Client: This site on a DUF177 domain-containing protein mixes acidic and basic side chains with exposed hydrophobic ones. How does an antibody Fv satisfy both kinds of surface?

Target: MKIILNNIPEEGLSLHFHRDGDWFRNLLPKREKHDFSLRNVDVSCTAKRIRENVLIDGNLETIVASNCCRCLEITQLPVKSTFRYTFAPAKDGDTEEEELAPEDLEYGYYHDDVIDLDTIIFEQIMLQIPMKALCTDTCKGLCPYCGNNLNMASCGCHADRINEKLAVLKNFKVSDNK

Starting Fv: VH: EVQLVESGGGLVQPGGSLRLSCAASEFTISKYAMSWVRQAPGKGLEWVSVIFVFGSTSYADSVKGRFTISRDNSKNTLYLQMNSLRAEDTGVYYCAREVVPLLIYWGQGTLVTVSS VL: DIQMTQSPSSLSASVGDRVTITCQASQDIDYSVNWYQQKPGKAPKLLIFDADRLRTGVPSRFSASGSGTDFTFTISSLQPEDIATYYCHQSYSDPLTFGQGTRLEIK

Modelled complex:
Amino acid sequence: MKIILNNIPEEGLSLHFHRDGDWFRNLLPKREKHDFSLRNVDVSCTAKRIRENVLIDGNLETIVASNCCRCLEITQLPVKSTFRYTFAPAKDGDTEEEELAPEDLEYGYYHDDVIDLDTIIFEQIMLQIPMKALCTDTCKGLCPYCGNNLNMASCGCHADRINEKLAVLKNFKVSDNK
Amino acid sequence: EVQLVESGGGLVQPGGSLRLSCAASEFTISKYAMSWVRQAPGKGLEWVSVIFVFGSTSYADSVKGRFTISRDNSKNTLYLQMNSLRAEDTGVYYCAREVVPLLIYWGQGTLVTVSS
Amino acid sequence: DIQMTQSPSSLSASVGDRVTITCQASQDIDYSVNWYQQKPGKAPKLLIFDADRLRTGVPSRFSASGSGTDFTFTISSLQPEDIATYYCHQSYSDPLTFGQGTRLEIK
């Protein structure tokens, strides 16, 4: 979603729009497996012009699907994010890094009187995606021997692996798997 | 156990209307994207519509303007209002719960027959 | 809309045979392909997602691979309970679309 500064009314501009999964995926590196995906992003924001500056206040809502890093089950993470940015013209050839007050941390520059909201939306979503997703904090994971999801059922594989030198008959206790 | 039970299918004449229901149990319907998928007799699967967690909707072009997906969170029920029905709308209609974008839990379907 | 072209439309094989089904997307969809099994009179069941990830509880004889536009689904040793119609599915962009299906039968 691009905002053209000359199209911002004096009273401000209200925007409500949607982004889909191919938009998000096209912003990620091709041919890399990502442990997350999404299908729909709902965005609501306002833009207000103050002289040459543009204040952007907004919120986004989405559901990010991810694989539990322990049991590999598909799970979801609801994402609600609010953001506030001040955009200034990029005419100042300012390349120096300055430490700003905390209220100035979300500060951007625009070129050619255009602001692209898609960059903000993408960054806000990416900030909410955890490095190690879990379906629950108490996830038991997969059995290292048979691959069963231990959150759903137990298995008896552990004992046979521990006593491998003594398991000459290789007997499983099938009743213990129930 | 997650269960989805469709109802409201039946025989209807072309141009008629039906409302399909999908009653959900063991989960809160408003926390998931919910879809309708249909299958004509002897044919493949066709996605029909989705309602997303935050309320936005999307439709296949073949049903856009004629079908409306909705939900009633107090009844934990998904709906598909089908108007201006055509013979090509004949099929089994499944509701499905997503872990987006994957259709993981499916109902058993309800048959809609559009015939004179 | 992204079209998914699945081949073959039907297939007969013997128990123990290796079975291969292919799917071609009308555009680059990276890894956003999923495979569903539908037994007669039943709802579809997800087997494989994200091109090659096997869903928990699915037998290891099922596998898949591919990226971009060309995708392959394989049953390494066909079993009698594998009689079903198999669908590829793209989850890259809306509307989500399925292949035409491959009906698999045992000789």

Consultant: It has to pair charges and bury greasy surface within one fit. However plausible they seem, all structures and binding effects here are computed, not measured. Numbering is sequential along each chain. Binder residues are marked heavy or light, and the rest are the target's. The baseline is the best design so far.

Client: Could heavy S35→N with light S32→Y cost the binder some grip?

Consultant: No, the predicted grip tightens greatly, and this becomes the baseline. Both serines only graze target arginines. Now heavy N35, in CDR-H1, hydrogen-bonds to R39, and light Y32, in CDR-L1, lies against R25. The longer side chains probably bridge gaps, though their contributions can't be separated.

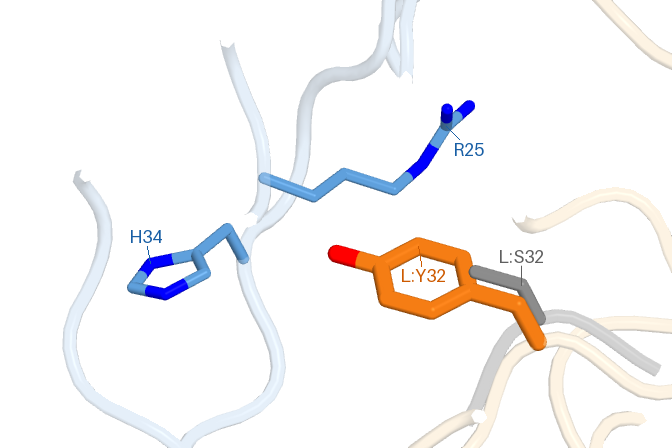
Light S32→Y near R25 and H34, with the old side chain gray, the new one orange and target residues blue. In every panel, a dashed line is a polar contact in that particular model; the text goes by what most predictions agree on, which may be fewer bonds.

Client: After heavy N35→S, light Y31→F and light Y32→L, how does the binder compare?

Consultant: It is predicted to bind far worse, with no reliable pose. The swaps remove the amide that bonds to R39, the ring against R25, and the hydroxyl of light Y31, a residue that bonds to H34's backbone. Any of these could matter.

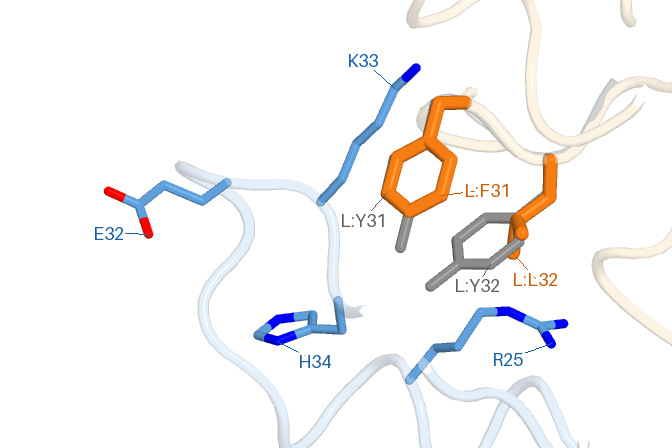
Light Y31→F and Y32→L near R25, E32, K33 and H34.

Client: Is heavy I104→D with light Y31→P and light L96→W an upgrade?

Consultant: Yes, a predicted upgrade, and all three carry forward. Light P31 rests on H34, giving up the tyrosine's hydrogen bond and its contact with K33. In CDR-L3, light W96 offers R39 an aromatic face, which may suit arginine better than leucine does. Heavy position 104 goes from brushing I74 to no stable contact. Meanwhile heavy V100 shifts from R39 to A65, and light Y92 gains a bond to D22.

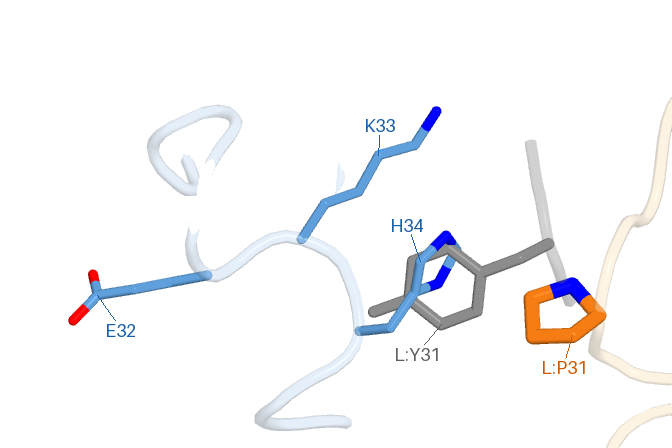
Light Y31→P beside E32, K33 and H34.

Client: Do heavy V50→D, heavy V99→I and light F49→D make it stick better?

Consultant: No, modelled binding is much worse. Heavy D50 turns packing on R39 into a salt bridge, and heavy I99 still meets I74 and Q76, but light D49 largely abandons I74. Losing that hydrophobic cover may hurt, as may adding an acid where heavy E98 and light D94 already pair with R39.

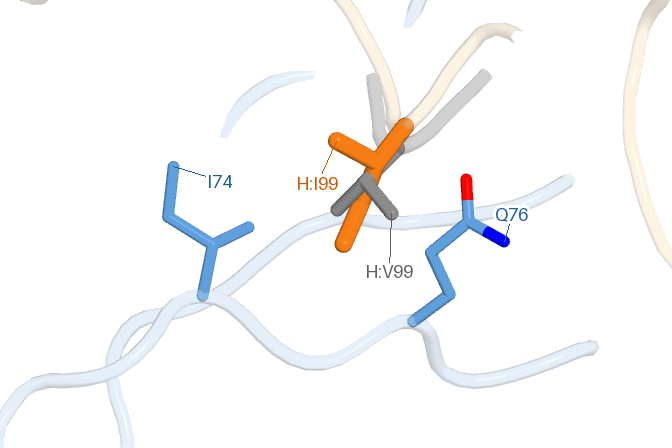
Heavy V99→I against I74 and Q76.

Client: Could heavy K31→T and heavy V53→R weaken the hold?

Consultant: Yes, the computed hold loosens sharply. Heavy position 31 loses a marginal contact with Q76. Heavy R53, in CDR-H2, keeps I63 and reaches P78, while heavy F54 leaves K80. A charge may sit poorly on these nonpolar residues.

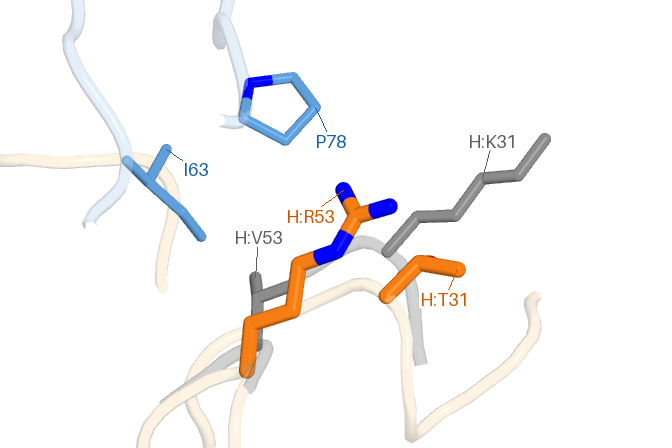
Heavy V53→R and K31→T, with I63 and P78.

Client: Where do heavy Y32→L and light Y92→E leave the design?

Consultant: Far below the baseline in predicted binding. Either residue at heavy 32 only skims Q76. Light E92 gains a salt bridge to R25, but replaces the tyrosine's bond and packing on D22 with a nearby negative charge. Repulsion plausibly outweighs the new pairing.

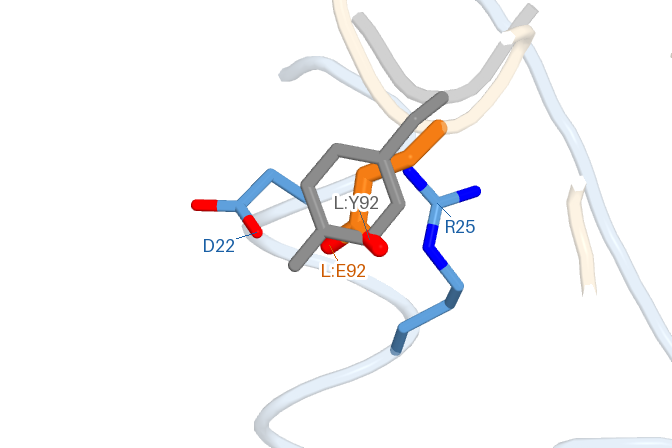
Light Y92→E near D22 and R25.

Client: Are heavy F54→Y, heavy P101→M and light R53→H an improvement?

Consultant: No, a steep predicted downgrade, without a trustworthy pose. In the baseline, heavy F54 nestles among E61, T62, P78 and K80, light R53 bonds to N67 and L72's backbone, and heavy P101 hardly meets the target. An added hydroxyl, shorter reach or a looser CDR-H3 could each be responsible.

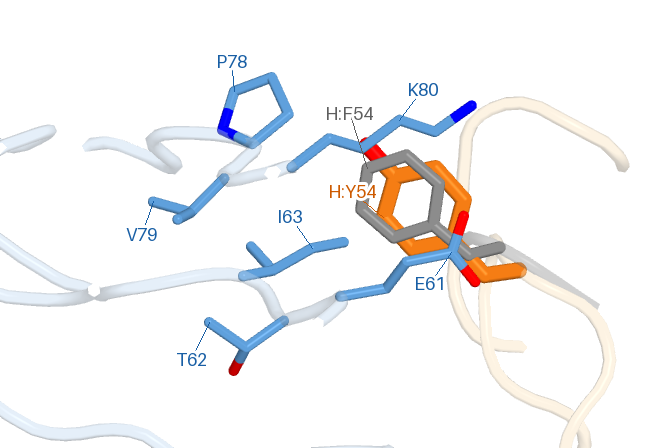
Heavy F54→Y among E61, T62, I63, P78, V79 and K80.

Client: Does light D30→Q with light Y92→V help it bind?

Consultant: No, predicted binding stays roughly level, so the baseline stands. Light V92 still packs on D22 and R25, with a backbone-to-backbone bond to D22. Light position 30 moves from grazing H34 to a backbone bond with R25, and light D28 gains a salt bridge there. The tyrosine seems replaceable by an uncharged residue, at least in this combination.

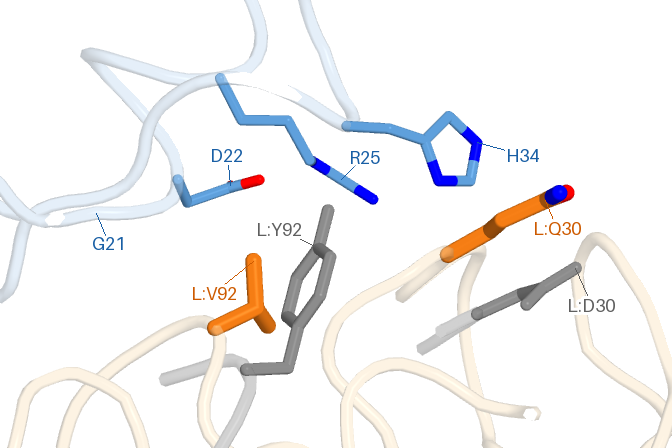
Light Y92→V and D30→Q near G21, D22, R25 and H34.

Client: Might heavy F54→H, E98→D and V99→H cost some grip?

Consultant: Yes, a great deal in the prediction, and the pose is uncertain. Aspartate may be too short for heavy E98's salt bridge to R39. The histidines also put polar rings where phenylalanine meets P78 and valine meets I74.

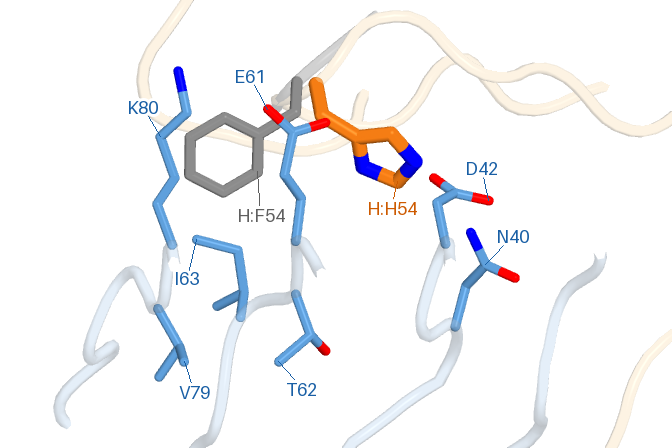
Heavy F54→H laid onto the earlier design's pose, with N40, D42, E61, T62, I63, V79 and K80.

Client: How does a design with heavy N35→Y, heavy S56→N and light R53→K compare?

Consultant: It is expected to bind far worse. Heavy Y35 still bonds to R39, but heavy V50 loses that arginine, perhaps through crowding. Heavy N56 rests on H18, forfeiting serine's bonds to N40 and D42. Light K53 keeps arginine's charge but neither of its bonds, to N67 or L72.

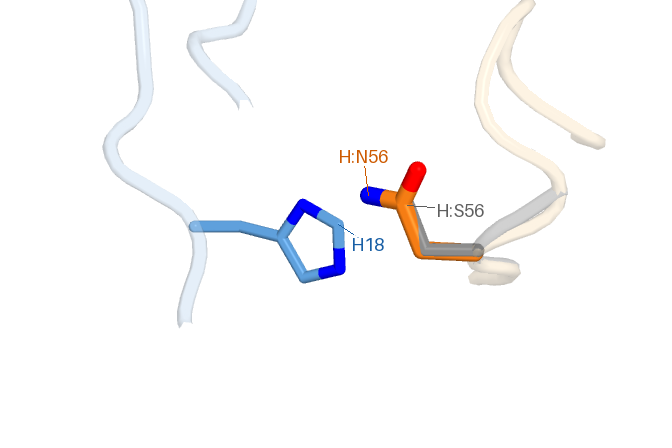
Heavy S56→N near H18, with the old binder laid onto the new pose.

Client: Are light P31→G, Y32→R and S93→G an upgrade?

Consultant: No, a large computed downgrade. Light R32 bonds to K33's backbone, but puts a positive charge beside R25, where tyrosine packs. The glycines give up packing on H34 and a faint contact with R25. Repulsion and floppier loops are both plausible causes.

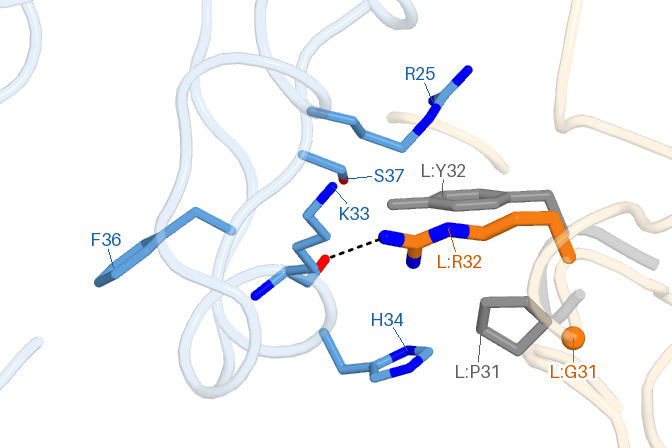
Light Y32→R and P31→G near R25, K33, H34, F36 and S37.

Client: Would heavy F52→W, heavy P101→G and light D30→W make it stick better?

Consultant: No, predicted binding falls a long way. Heavy W52 covers R39 and N40 as phenylalanine does, and the other swaps lose only marginal contacts. Elsewhere, heavy V100 loses its backbone bond to Q76, and light P31 and Y32 slip off H34 and S37. Added bulk or flexibility may shift the fit.

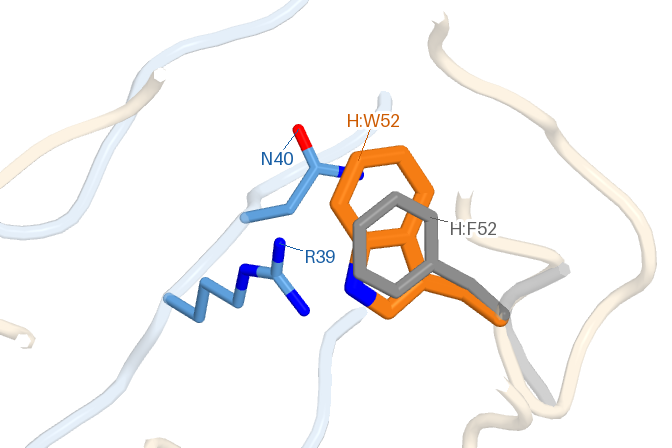
Heavy F52→W against R39 and N40.

Client: Could pairing heavy F52→W with light Y92→E loosen the grip?

Consultant: Yes, greatly by prediction, and no dependable pose emerges. The pair enlarges the ring over R39 and N40 and puts an acid at the position facing D22. Each swap recurs from a weaker design, but neither appears alone.

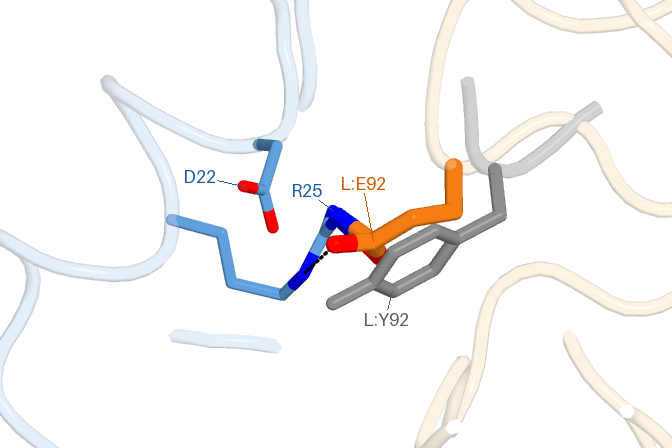
Light Y92→E with D22 and R25.

Client: How does the binder fare after heavy F52→I and light W96→F?

Consultant: Far worse than the baseline in modelled binding, with its placement unresolved. Both original rings lie against R39, and one is removed while the other shrinks. The starting design has a pose with leucine at light 96, so I suspect heavy 52 more.

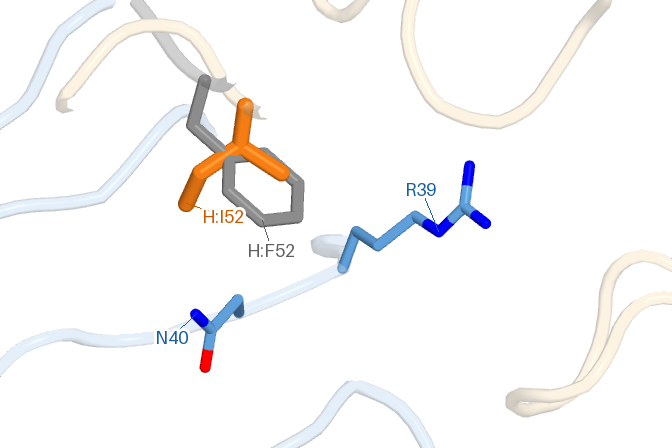
Heavy F52→I beside R39 and N40.

Client: Are heavy F52→T, F54→R and E98→L a step up?

Consultant: No, a big predicted step down, again without a convincing pose. R39 loses a ring and an acidic partner, while arginine replaces the ring beside K80. Lost packing and unfavorable charge could both contribute.

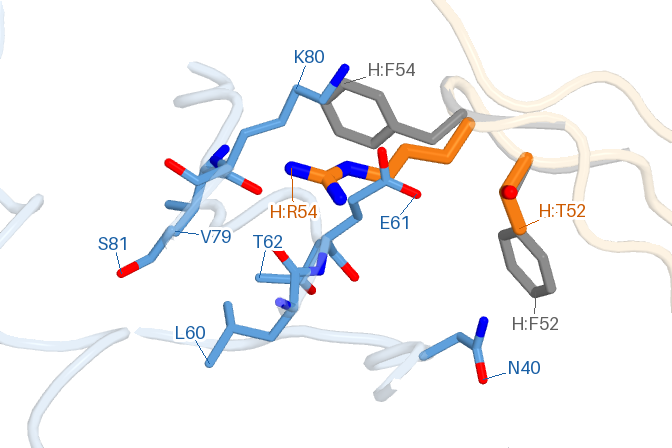
Heavy F54→R and F52→T laid onto the earlier design's pose, with N40, L60, E61, T62, V79, K80 and S81.

Client: Do heavy S56→D and light D94→G improve binding?

Consultant: No, computed binding is much poorer. Heavy D56 bonds to H18 and N40, but puts a negative charge near D42, serine's partner. Light G94 surrenders the salt bridge to R39. Both changes appear to work against the site's charges.

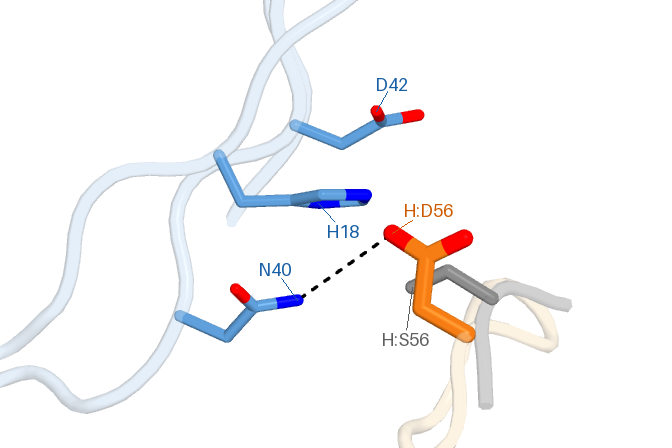
Heavy S56→D among H18, N40 and D42.

Client: Could heavy V100→I and light Y32→Q cost any grip?

Consultant: No, the predicted grip is about the same, and the baseline stays. Heavy I100 keeps L38, A65 and the backbone bond to Q76, adding S37 and I63. Light Q32 lets go of S37 and only brushes R25. A gain may offset a loss, or both swaps may be neutral.

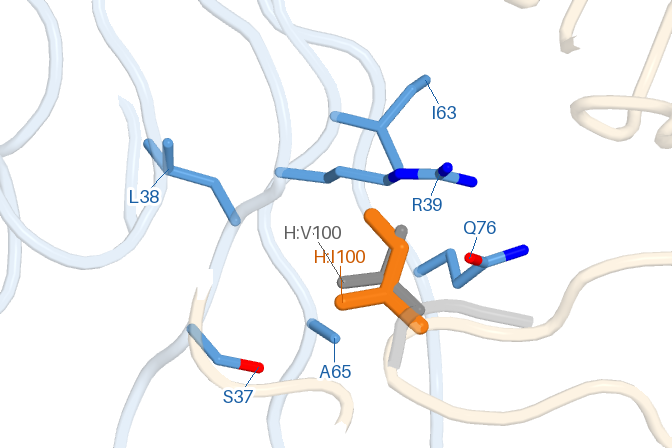
Heavy V100→I among S37, L38, R39, I63, A65 and Q76.

Client: Which design is best overall?

Consultant: The one with heavy S35→N and I104→D, plus light Y31→P, S32→Y and L96→W. It is predicted to bind far better than the start, with a confidently modelled interface.

Final Fv: VH: EVQLVESGGGLVQPGGSLRLSCAASEFTISKYAMNWVRQAPGKGLEWVSVIFVFGSTSYADSVKGRFTISRDNSKNTLYLQMNSLRAEDTGVYYCAREVVPLLDYWGQGTLVTVSS VL: DIQMTQSPSSLSASVGDRVTITCQASQDIDPYVNWYQQKPGKAPKLLIFDADRLRTGVPSRFSASGSGTDFTFTISSLQPEDIATYYCHQSYSDPWTFGQGTRLEIK

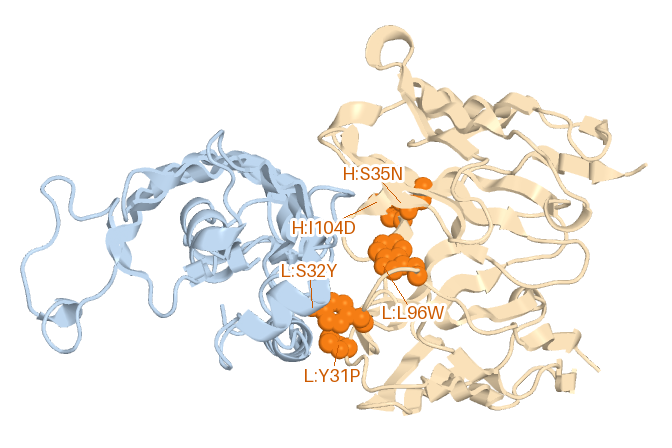
The final complex, with the target pale blue, the binder pale orange and side chains that differ from the start as orange spheres.

Client: So what does this target want?

Consultant: The predictions favor surrounding R39 with rings at heavy F52 and light W96, acids at heavy E98 and light D94, an amide at heavy N35 and nonpolar heavy V50. They favor hydrophobic cover from heavy V53 and F54 around I63 and P78, heavy V100 on L38 and A65, and heavy V99, heavy L102 and light F49 on I74. Small, neutral heavy S56 suits N40 and D42, while light R53 reaches N67 and L72. Near D22 and R25, light 32 and 92 allow some variety among uncharged residues.

They disfavor acids facing D22 or D42, a base facing R25, charges on the hydrophobic patches, and stripping R39 of its partners, even when a new salt bridge appears. Because every design combines swaps, these preferences remain inferences.